Student: What chemical problem does this site on the STAS domain-containing protein pose for a binder?

Tutor: It combines greasy surface, made of leucine, valine, methionine and phenylalanine, with hydroxyl groups and charged side chains. A binder has to cover the greasy parts without leaving polar groups cut off from both water and a partner.

Student: Here is the target sequence: MSFIAYSNDTHTVIEVDAPHFDAKTVPSFRQCIDGLDDSLNRCMLLDLTSVTFMDSSALGALMALRKTHQCDTICLITESVPVLQLLKVTKVDQLVTVYPDLEQAITAN

And here is the starting minibinder, two helices joined by a loop: NMALRRRLRRLQRAAEEHGERWYRALIRDLNDPLDDSPESRRAREAHQRTVRAFTRILRQIHDVTQALD

A model of the two together, with the target as the first chain:
């Protein structure tokens, strides 16, 4: 399984431990999300550090979290140029906050 | 390789155009509960076509970028 999730009272972190987050992996992502406790309102941190390619299907599944888990804040962790370019051309960079590493994301939130 | 770089620039422009359409469709889906009306079904199908086209463009950009490395 390429998706690992863990949470505390303040944050839920979802780690994508694979180089590609795309349409082929979306079902596994959804299974990971379905296992989360959605009775708590938390900041969602998506750790994409290992991801070197992401497509719009994966991005759509990620953004659906606002609707399905009622999370107020989604933060992405990435320095990958292909991922950053996807966020820019889709304007999702206007909807989420991006951090270069997990420590900065946790500190800011 | 001039031919690959030219193709990459064309794909990047196409990605910008498809990304805009994808964004508008995303916002619509997030703000609108789906129902079974013919209008809603048509909108979902159009969005799926946009997602498929955009995915192909992104994959091609990835492949060309790898080839240039």
């Amino acid at each position: 399984m390429s998706f690992i999730a863990y949470s505390n009272d303040t944050h839920t972190v979802i780690e994508v431990d694979a180089p590609h987050f795309d349409a082929k992996t979306v079902p596994s992502f959804r299974q990971c999300i379905d296992g989360l406790d959605d009775s708590l309102n938390r900041c969602m941190l998506l750790d994409l550090t290992s991801v070197t390619f992401m497509d719009s299907s994966a991005l759509g599944a990620l953004m659906a979290l606002r609707k399905t888990h009622q999370c107020d804040t989604i933060c992405l962790i990435t320095e990958s140029v292909p991922v950053l370019q996807l966020l820019k051309v889709t304007k999702v960079d206007q909807l989420v906050t991006v951090y270069p590493d997990l420590e900065q994301a946790i500190t800011a939130n | 390789n001039m031919a690959l770089r030219r193709r990459l620039r064309r794909l990047q422009r196409a990605a910008e155009e498809h990304g805009e359409r994808w964004y508008r469709a995303l916002i619509r889906d997030l703000n609108d509960p789906l129902d079974d009306s013919p209008e809603s079904r048509r909108a979902r199908e159009a969005h799926q076509r946009t997602v498929r086209a955009f995915t192909r463009i992104l994959r091609q950009i990835h492949d060309v970028t790898q080839a240039l490395d």

Tutor: Every structure and binding outcome we discuss is computed rather than measured. Each round mutates the best binder so far, which we call the reference, and is compared with it.

Student: Round one is L30H. Leu30, in the binder's first helix, only grazes the target's Met63 and Lys67. How does the mutation change affinity?

Tutor: It is predicted to lower it sharply, and no reliable bound arrangement emerges. A polar ring may suit the neighbourhood of a methionine less well than leucine does, though such light contacts hardly explain so large a loss.

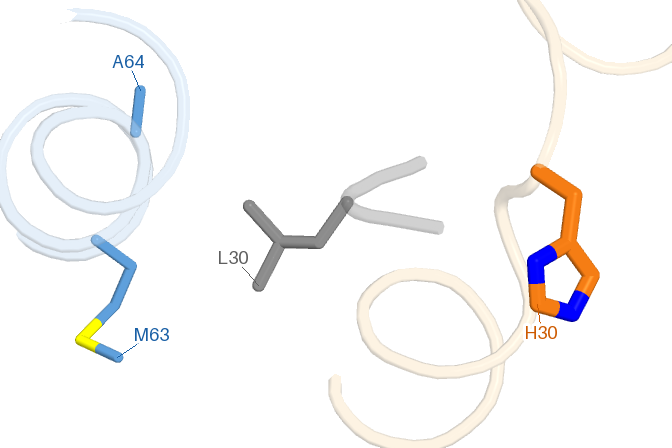
L30H is overlaid on the reference pose near target Met63 and Ala64, with the old side chain gray, the new one orange and target residues blue. The close-ups each come from a single predicted structure, whose polar contacts are dashed; the text goes by what most predictions agree on, which may be fewer bonds.

Student: Phe54, in the binder's second helix, rests against target Ser56, Leu86, Val89 and Thr90. Is it true, as my colleague thinks, that F54A binds more poorly than the reference?

Tutor: Yes, the prediction is much poorer, with no dependable placement. Alanine's methyl group probably leaves a gap where the ring covers this partly hydrophobic patch.

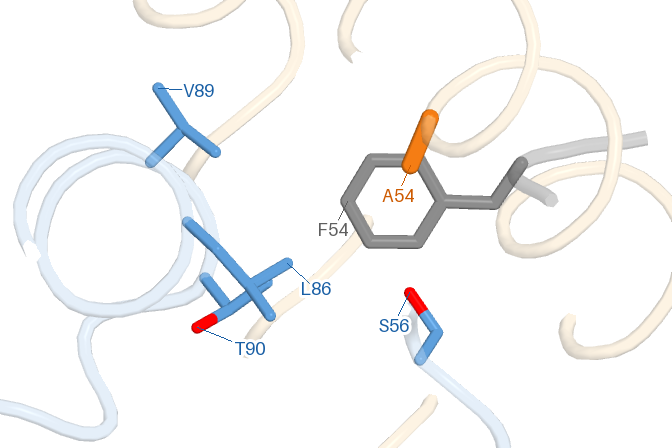
F54A is shown with target Ser56, Leu86, Val89 and Thr90.

Student: Binder Glu16, in the first helix, brushes target Val89. Does the E16W variant bind more tightly than the reference?

Tutor: No, it is expected to bind far less tightly, and its position on the target is uncertain. The bulky indole may crowd the edge of the interface.

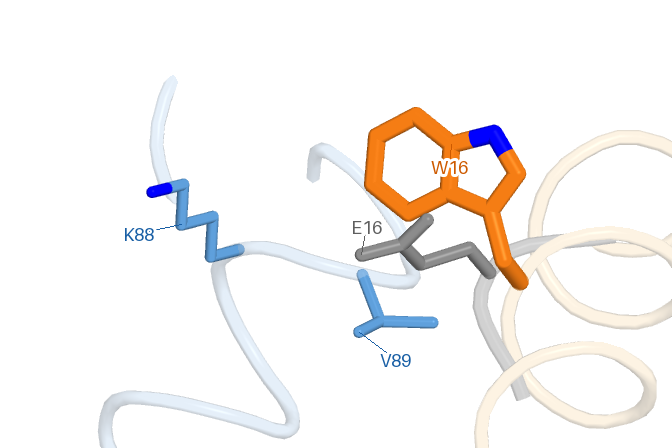
E16W is shown with target Lys88 and Val89.

Student: Next come G19N and L58M together. Binder Gly19, in the first helix, lightly touches target Val89 and Thr90, while binder Leu58, in the second, lies against target Phe53, Asp55 and Leu86. How does the pair change affinity?

Tutor: It probably lowers it greatly, as no convincing complex is predicted. Asparagine may need room that glycine does not, or flexible methionine may fit less well than leucine. This round cannot separate the two.

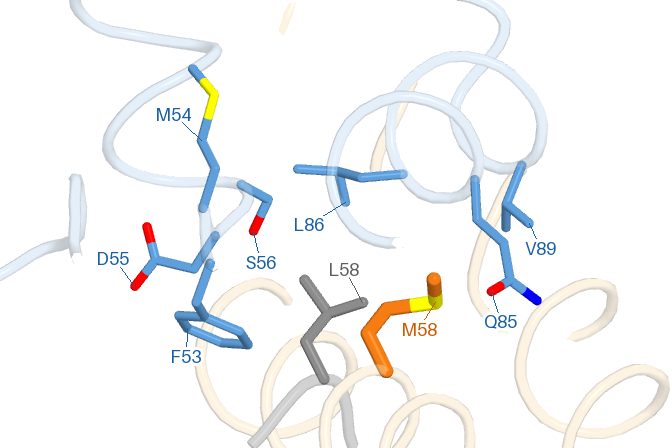
L58M is shown with target residues including Phe53, Asp55 and Leu86.

Student: E16I returns to the binder glutamate that skims target Val89. My colleague expects poorer binding. Is that so?

Tutor: No, predicted binding is comparable, and the reference stays. Isoleucine makes similarly faint contact with Val89. The charge here therefore looks dispensable, and tryptophan's trouble is more likely its size or shape.

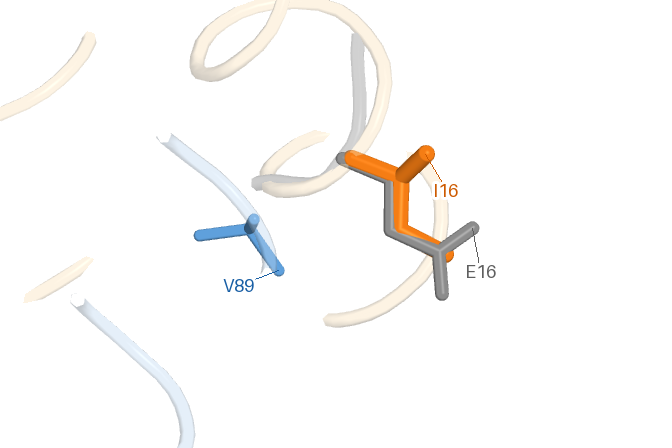
E16I is shown beside target Val89.

Student: Binder Leu30 is in light contact with target Met63 and Lys67, and binder Val51, in the second helix, sits against target Ser57. Does L30P with V51L bind more tightly?

Tutor: No, far less tightly by prediction, with no settled pose. Proline lacks the backbone NH that a helix uses for hydrogen bonding, so it may distort the first helix. The effect of V51L alone is unknown.

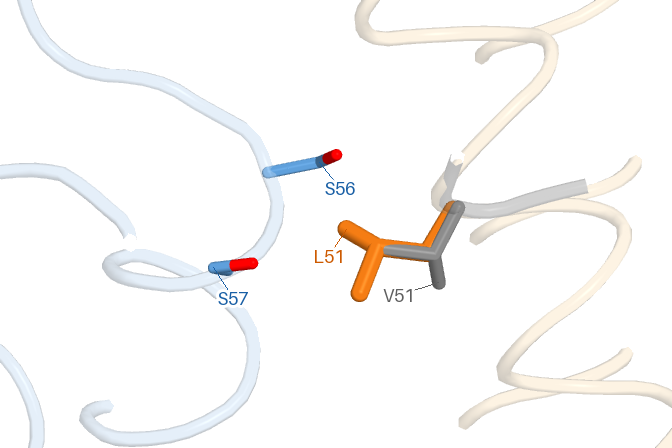
V51L is shown with target Ser56 and Ser57.

Student: Binder Glu20, in the first helix, forms a salt bridge with target Lys91, and binder Glu16 just reaches target Val89. What do E16D and E20D together do to affinity?

Tutor: Computed affinity falls steeply, and the binder cannot be placed reliably. Aspartate keeps the charge but is one carbon shorter, so the salt bridge may be out of reach. It also favors helices less than glutamate, which could matter at either position.

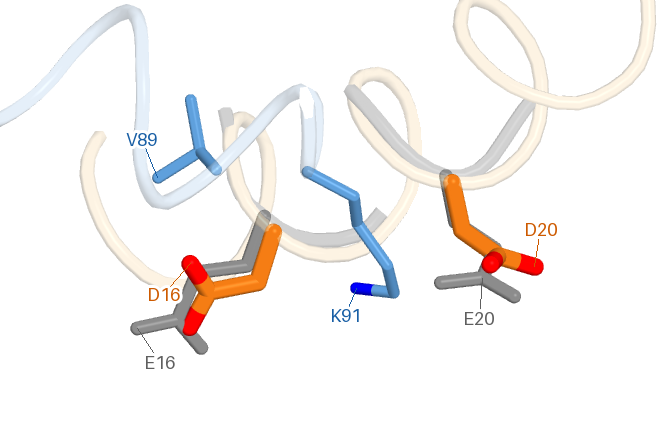
E16D and E20D are shown with target Val89 and Lys91.

Student: G19I with E20D changes the binder glycine beside target Val89 and Thr90, and the glutamate paired with target Lys91. Is my colleague right to expect weaker binding?

Tutor: Yes, it is predicted to be much weaker, without a trustworthy bound structure. A branched side chain replacing glycine could hold the helix off the target, but the shortened acid is also a suspect.

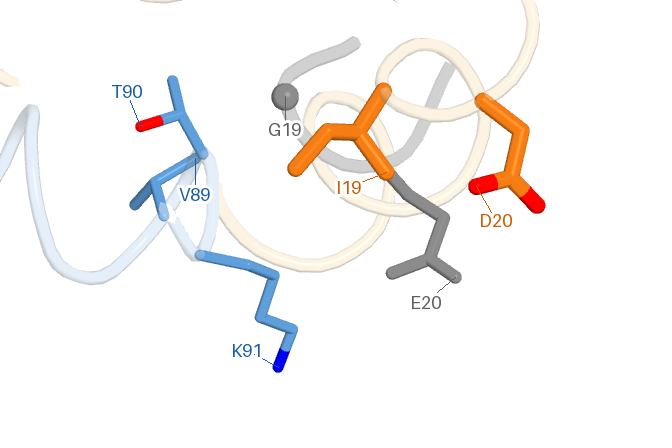
G19I and E20D are shown with target Val89, Thr90 and Lys91.

Student: G19N with L30H alters two light contacts, the glycine's with target Val89 and Thr90 and the leucine's with target Met63 and Lys67. Does this variant bind more tightly?

Tutor: No, modelled binding is far weaker, and no clear pose appears. L30H does that by itself, so we learn little about asparagine except that it brings no rescue.

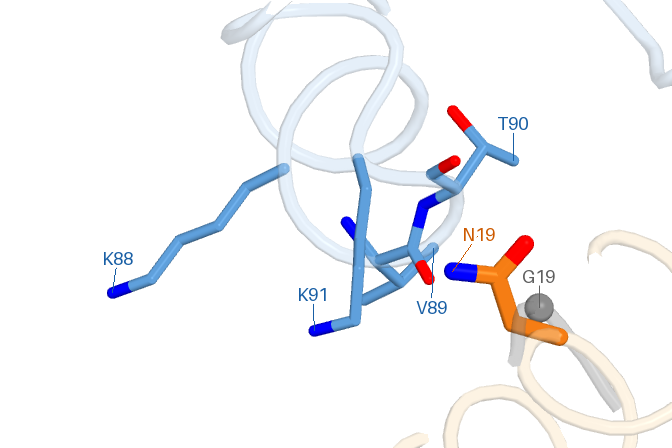
G19N is overlaid on the reference pose near target Lys88, Val89, Thr90 and Lys91.

Student: Binder Tyr23 lies across target Thr90, Lys91 and Leu95, one helical turn from binder Gly19 and its slight contact with target Val89 and Thr90. How do G19R and Y23T change affinity?

Tutor: They are predicted to reduce it greatly, leaving the complex ill defined. Threonine probably cannot cover what the aromatic ring does, while arginine brings bulk and positive charge near target Lys91. Either could be responsible.

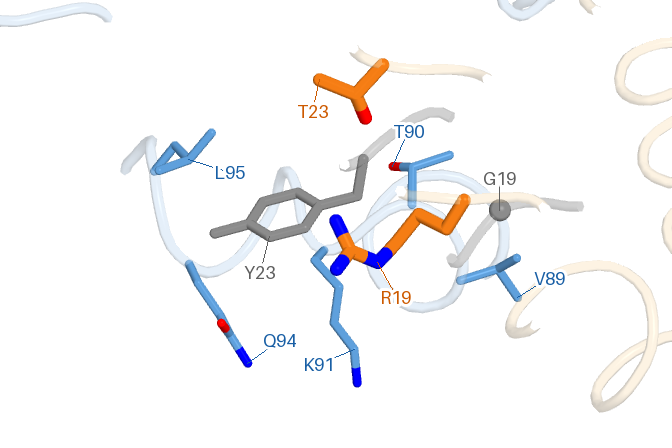
G19R and Y23T are shown with target Val89, Thr90, Lys91, Gln94 and Leu95.

Student: Now take G19M with D32E. Asp32, in the binder's loop, grazes target Lys67, as the glycine does target Val89 and Thr90. My colleague suspects poorer binding. What is your opinion?

Tutor: The prediction agrees, by a wide margin, and offers no reliable pose. Every variant replacing Gly19 fares badly, which suggests that space is tight there. Each carries a second mutation, however, so that remains an inference.

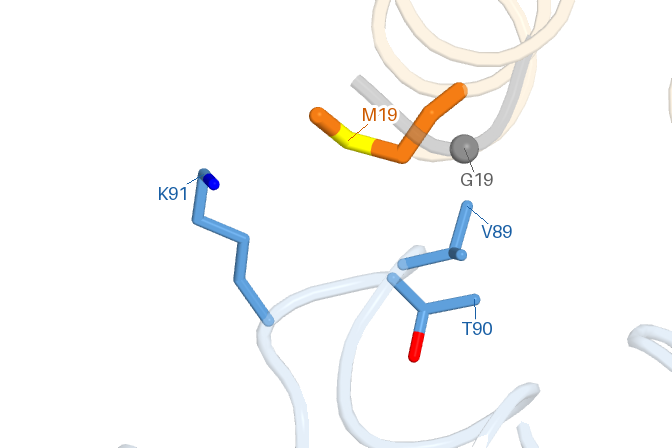
G19M is shown with target Val89, Thr90 and Lys91.

Student: Trp22, in the binder's first helix, nestles among target Ser56, Leu59, Gly60, Thr90 and Val92. Does W22V bind more tightly than the reference?

Tutor: No, it is expected to bind much less tightly, with no secure seat on the target. Target Gly60 has no side chain and probably leaves a hollow that a broad indole can fill. Valine is hydrophobic too, but seems too short.

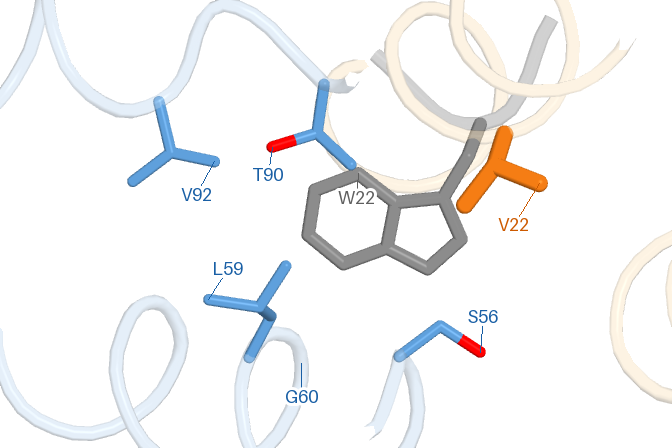
W22V is shown with target Ser56, Leu59, Gly60, Thr90 and Val92.

Student: F54W enlarges the binder ring that meets target Ser56, Leu86, Val89 and Thr90. How does affinity respond?

Tutor: Predicted affinity drops a long way, and the bound arrangement is uncertain. Taken with alanine's result, this suggests a space that needs filling but has limited room.

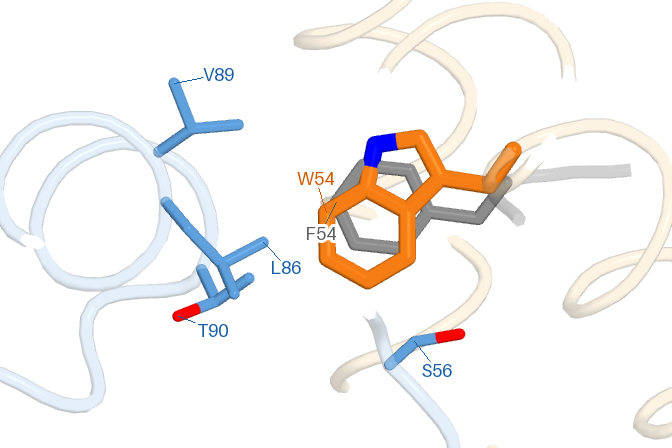
F54W is shown with target Ser56, Leu86, Val89 and Thr90.

Student: F54L replaces the same ring, against the same target residues, with leucine. Is it true, as my colleague thinks, that it binds more poorly?

Tutor: No, it is predicted to bind far more strongly, and it becomes the reference. Leu54 touches target Ser56, Val89 and Thr90 only lightly, while binder Trp22 gains a hydrogen bond to Ser56. Binder Leu58 loses its packing against target Phe53 and Asp55, and binder Arg59 loses its salt bridge to target Asp22.

Those contacts alone do not explain the gain. Perhaps leucine supplies hydrophobic bulk that alanine lacks while letting the helices settle more comfortably than either aromatic ring does.

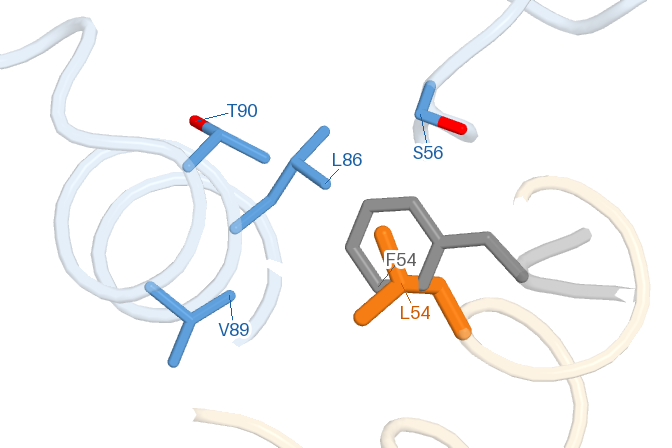
F54L is shown with target Ser56, Leu86, Val89 and Thr90.

Student: In this reference, binder Asp32 has no steady contact with the target, and binder Thr55, in the second helix, brushes target Phe53 and Asp55. Does adding D32V and T55A tighten binding?

Tutor: Yes, predicted binding is tighter, and both are carried forward with F54L. Val32 makes a backbone hydrogen bond to target Lys67, and Ala55 makes one to target Ser56. In the binder's loop, Pro33 also gains a backbone hydrogen bond to Lys67, and Leu34 settles against target Lys67 and Thr68. Binder Trp22 gives up its hydrogen bond to target Ser56 and its packing there and at target Gly60.

The smaller alanine may let the second helix approach more closely, and valine may reposition the loop, but neither can be credited alone.

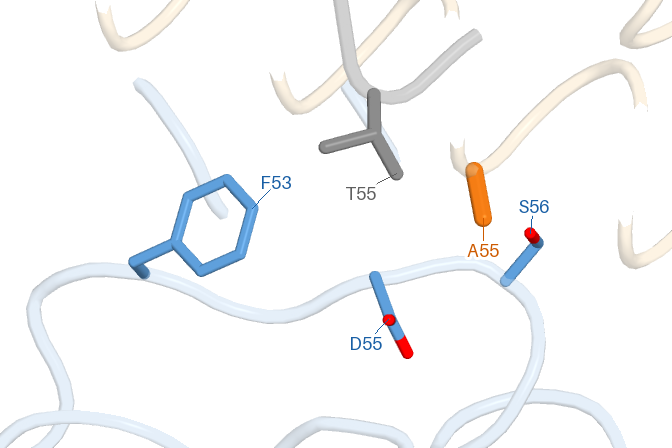
T55A is shown with target Phe53, Asp55 and Ser56.

Student: Binder Val51 now lies against target Ser56 and Ser57, with a backbone hydrogen bond to Ser56. How does V51T change affinity?

Tutor: It is predicted to raise it, so this variant becomes the reference. Thr51 keeps the same contacts. Binder Trp22 regains its packing against target Ser56, binder Ala55 now rests on target Asp55, and binder Pro33 loses its bond to target Lys67. Threonine has nearly valine's shape, with a hydroxyl replacing a methyl, which plausibly suits these polar serines, although it shows no new hydrogen bond.

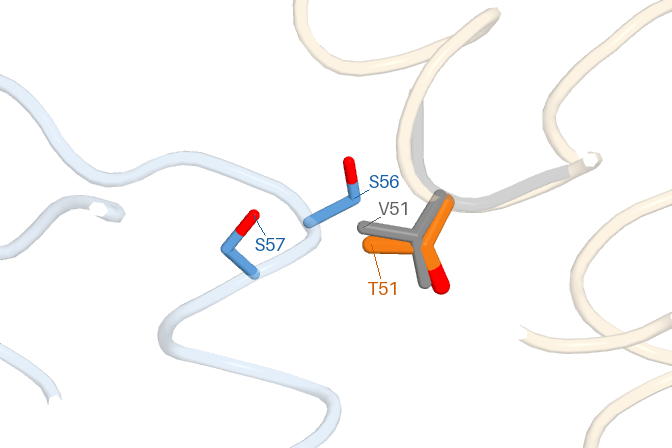
V51T is shown with target Ser56 and Ser57.

Student: Which design ranks best overall?

Tutor: The one carrying D32V, V51T, F54L and T55A. Its modelled interface is confident, and its predicted binding is far better than the start's. The contacts of binder Leu58 and Arg59 that lapse with F54L are present again. Its sequence is: NMALRRRLRRLQRAAEEHGERWYRALIRDLNVPLDDSPESRRAREAHQRTTRALARILRQIHDVTQALD

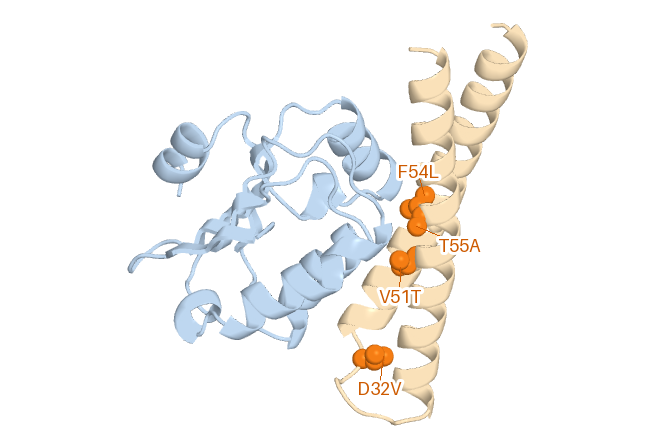
The whole final complex is shown with the target pale blue, the binder pale orange and the side chains that differ from the start as orange spheres.

Student: So what does this target want from a binder?

Tutor: On the binder's first helix, the predictions favor a large aromatic at 22, against target Leu59, Gly60 and Val92, and leucine over histidine at 30. The best design also keeps Gly19, Glu20 for target Lys91, and Tyr23 over target Thr90 and Leu95, though these are changed only in paired mutations. Binder Leu26 covers target Met63 and binder Asp29 bonds to target Lys67, but neither is varied.

On the second helix, they favor a medium aliphatic side chain at 54 and a small polar one at 51, beside the target's serines. Alanine at 55 and valine at 32 are favored as a pair, with backbone hydrogen bonds to target Ser56 and Lys67. Binder Leu58, Arg59 and His62 gather around target Phe53, with the arginine pairing with target Asp22.

The predictions argue against shrinking Trp22 to valine, putting alanine or tryptophan at 54, or putting tryptophan at 16. With less certainty, they also disfavor a side chain at 19, proline at 30 and a shorter acid at 20.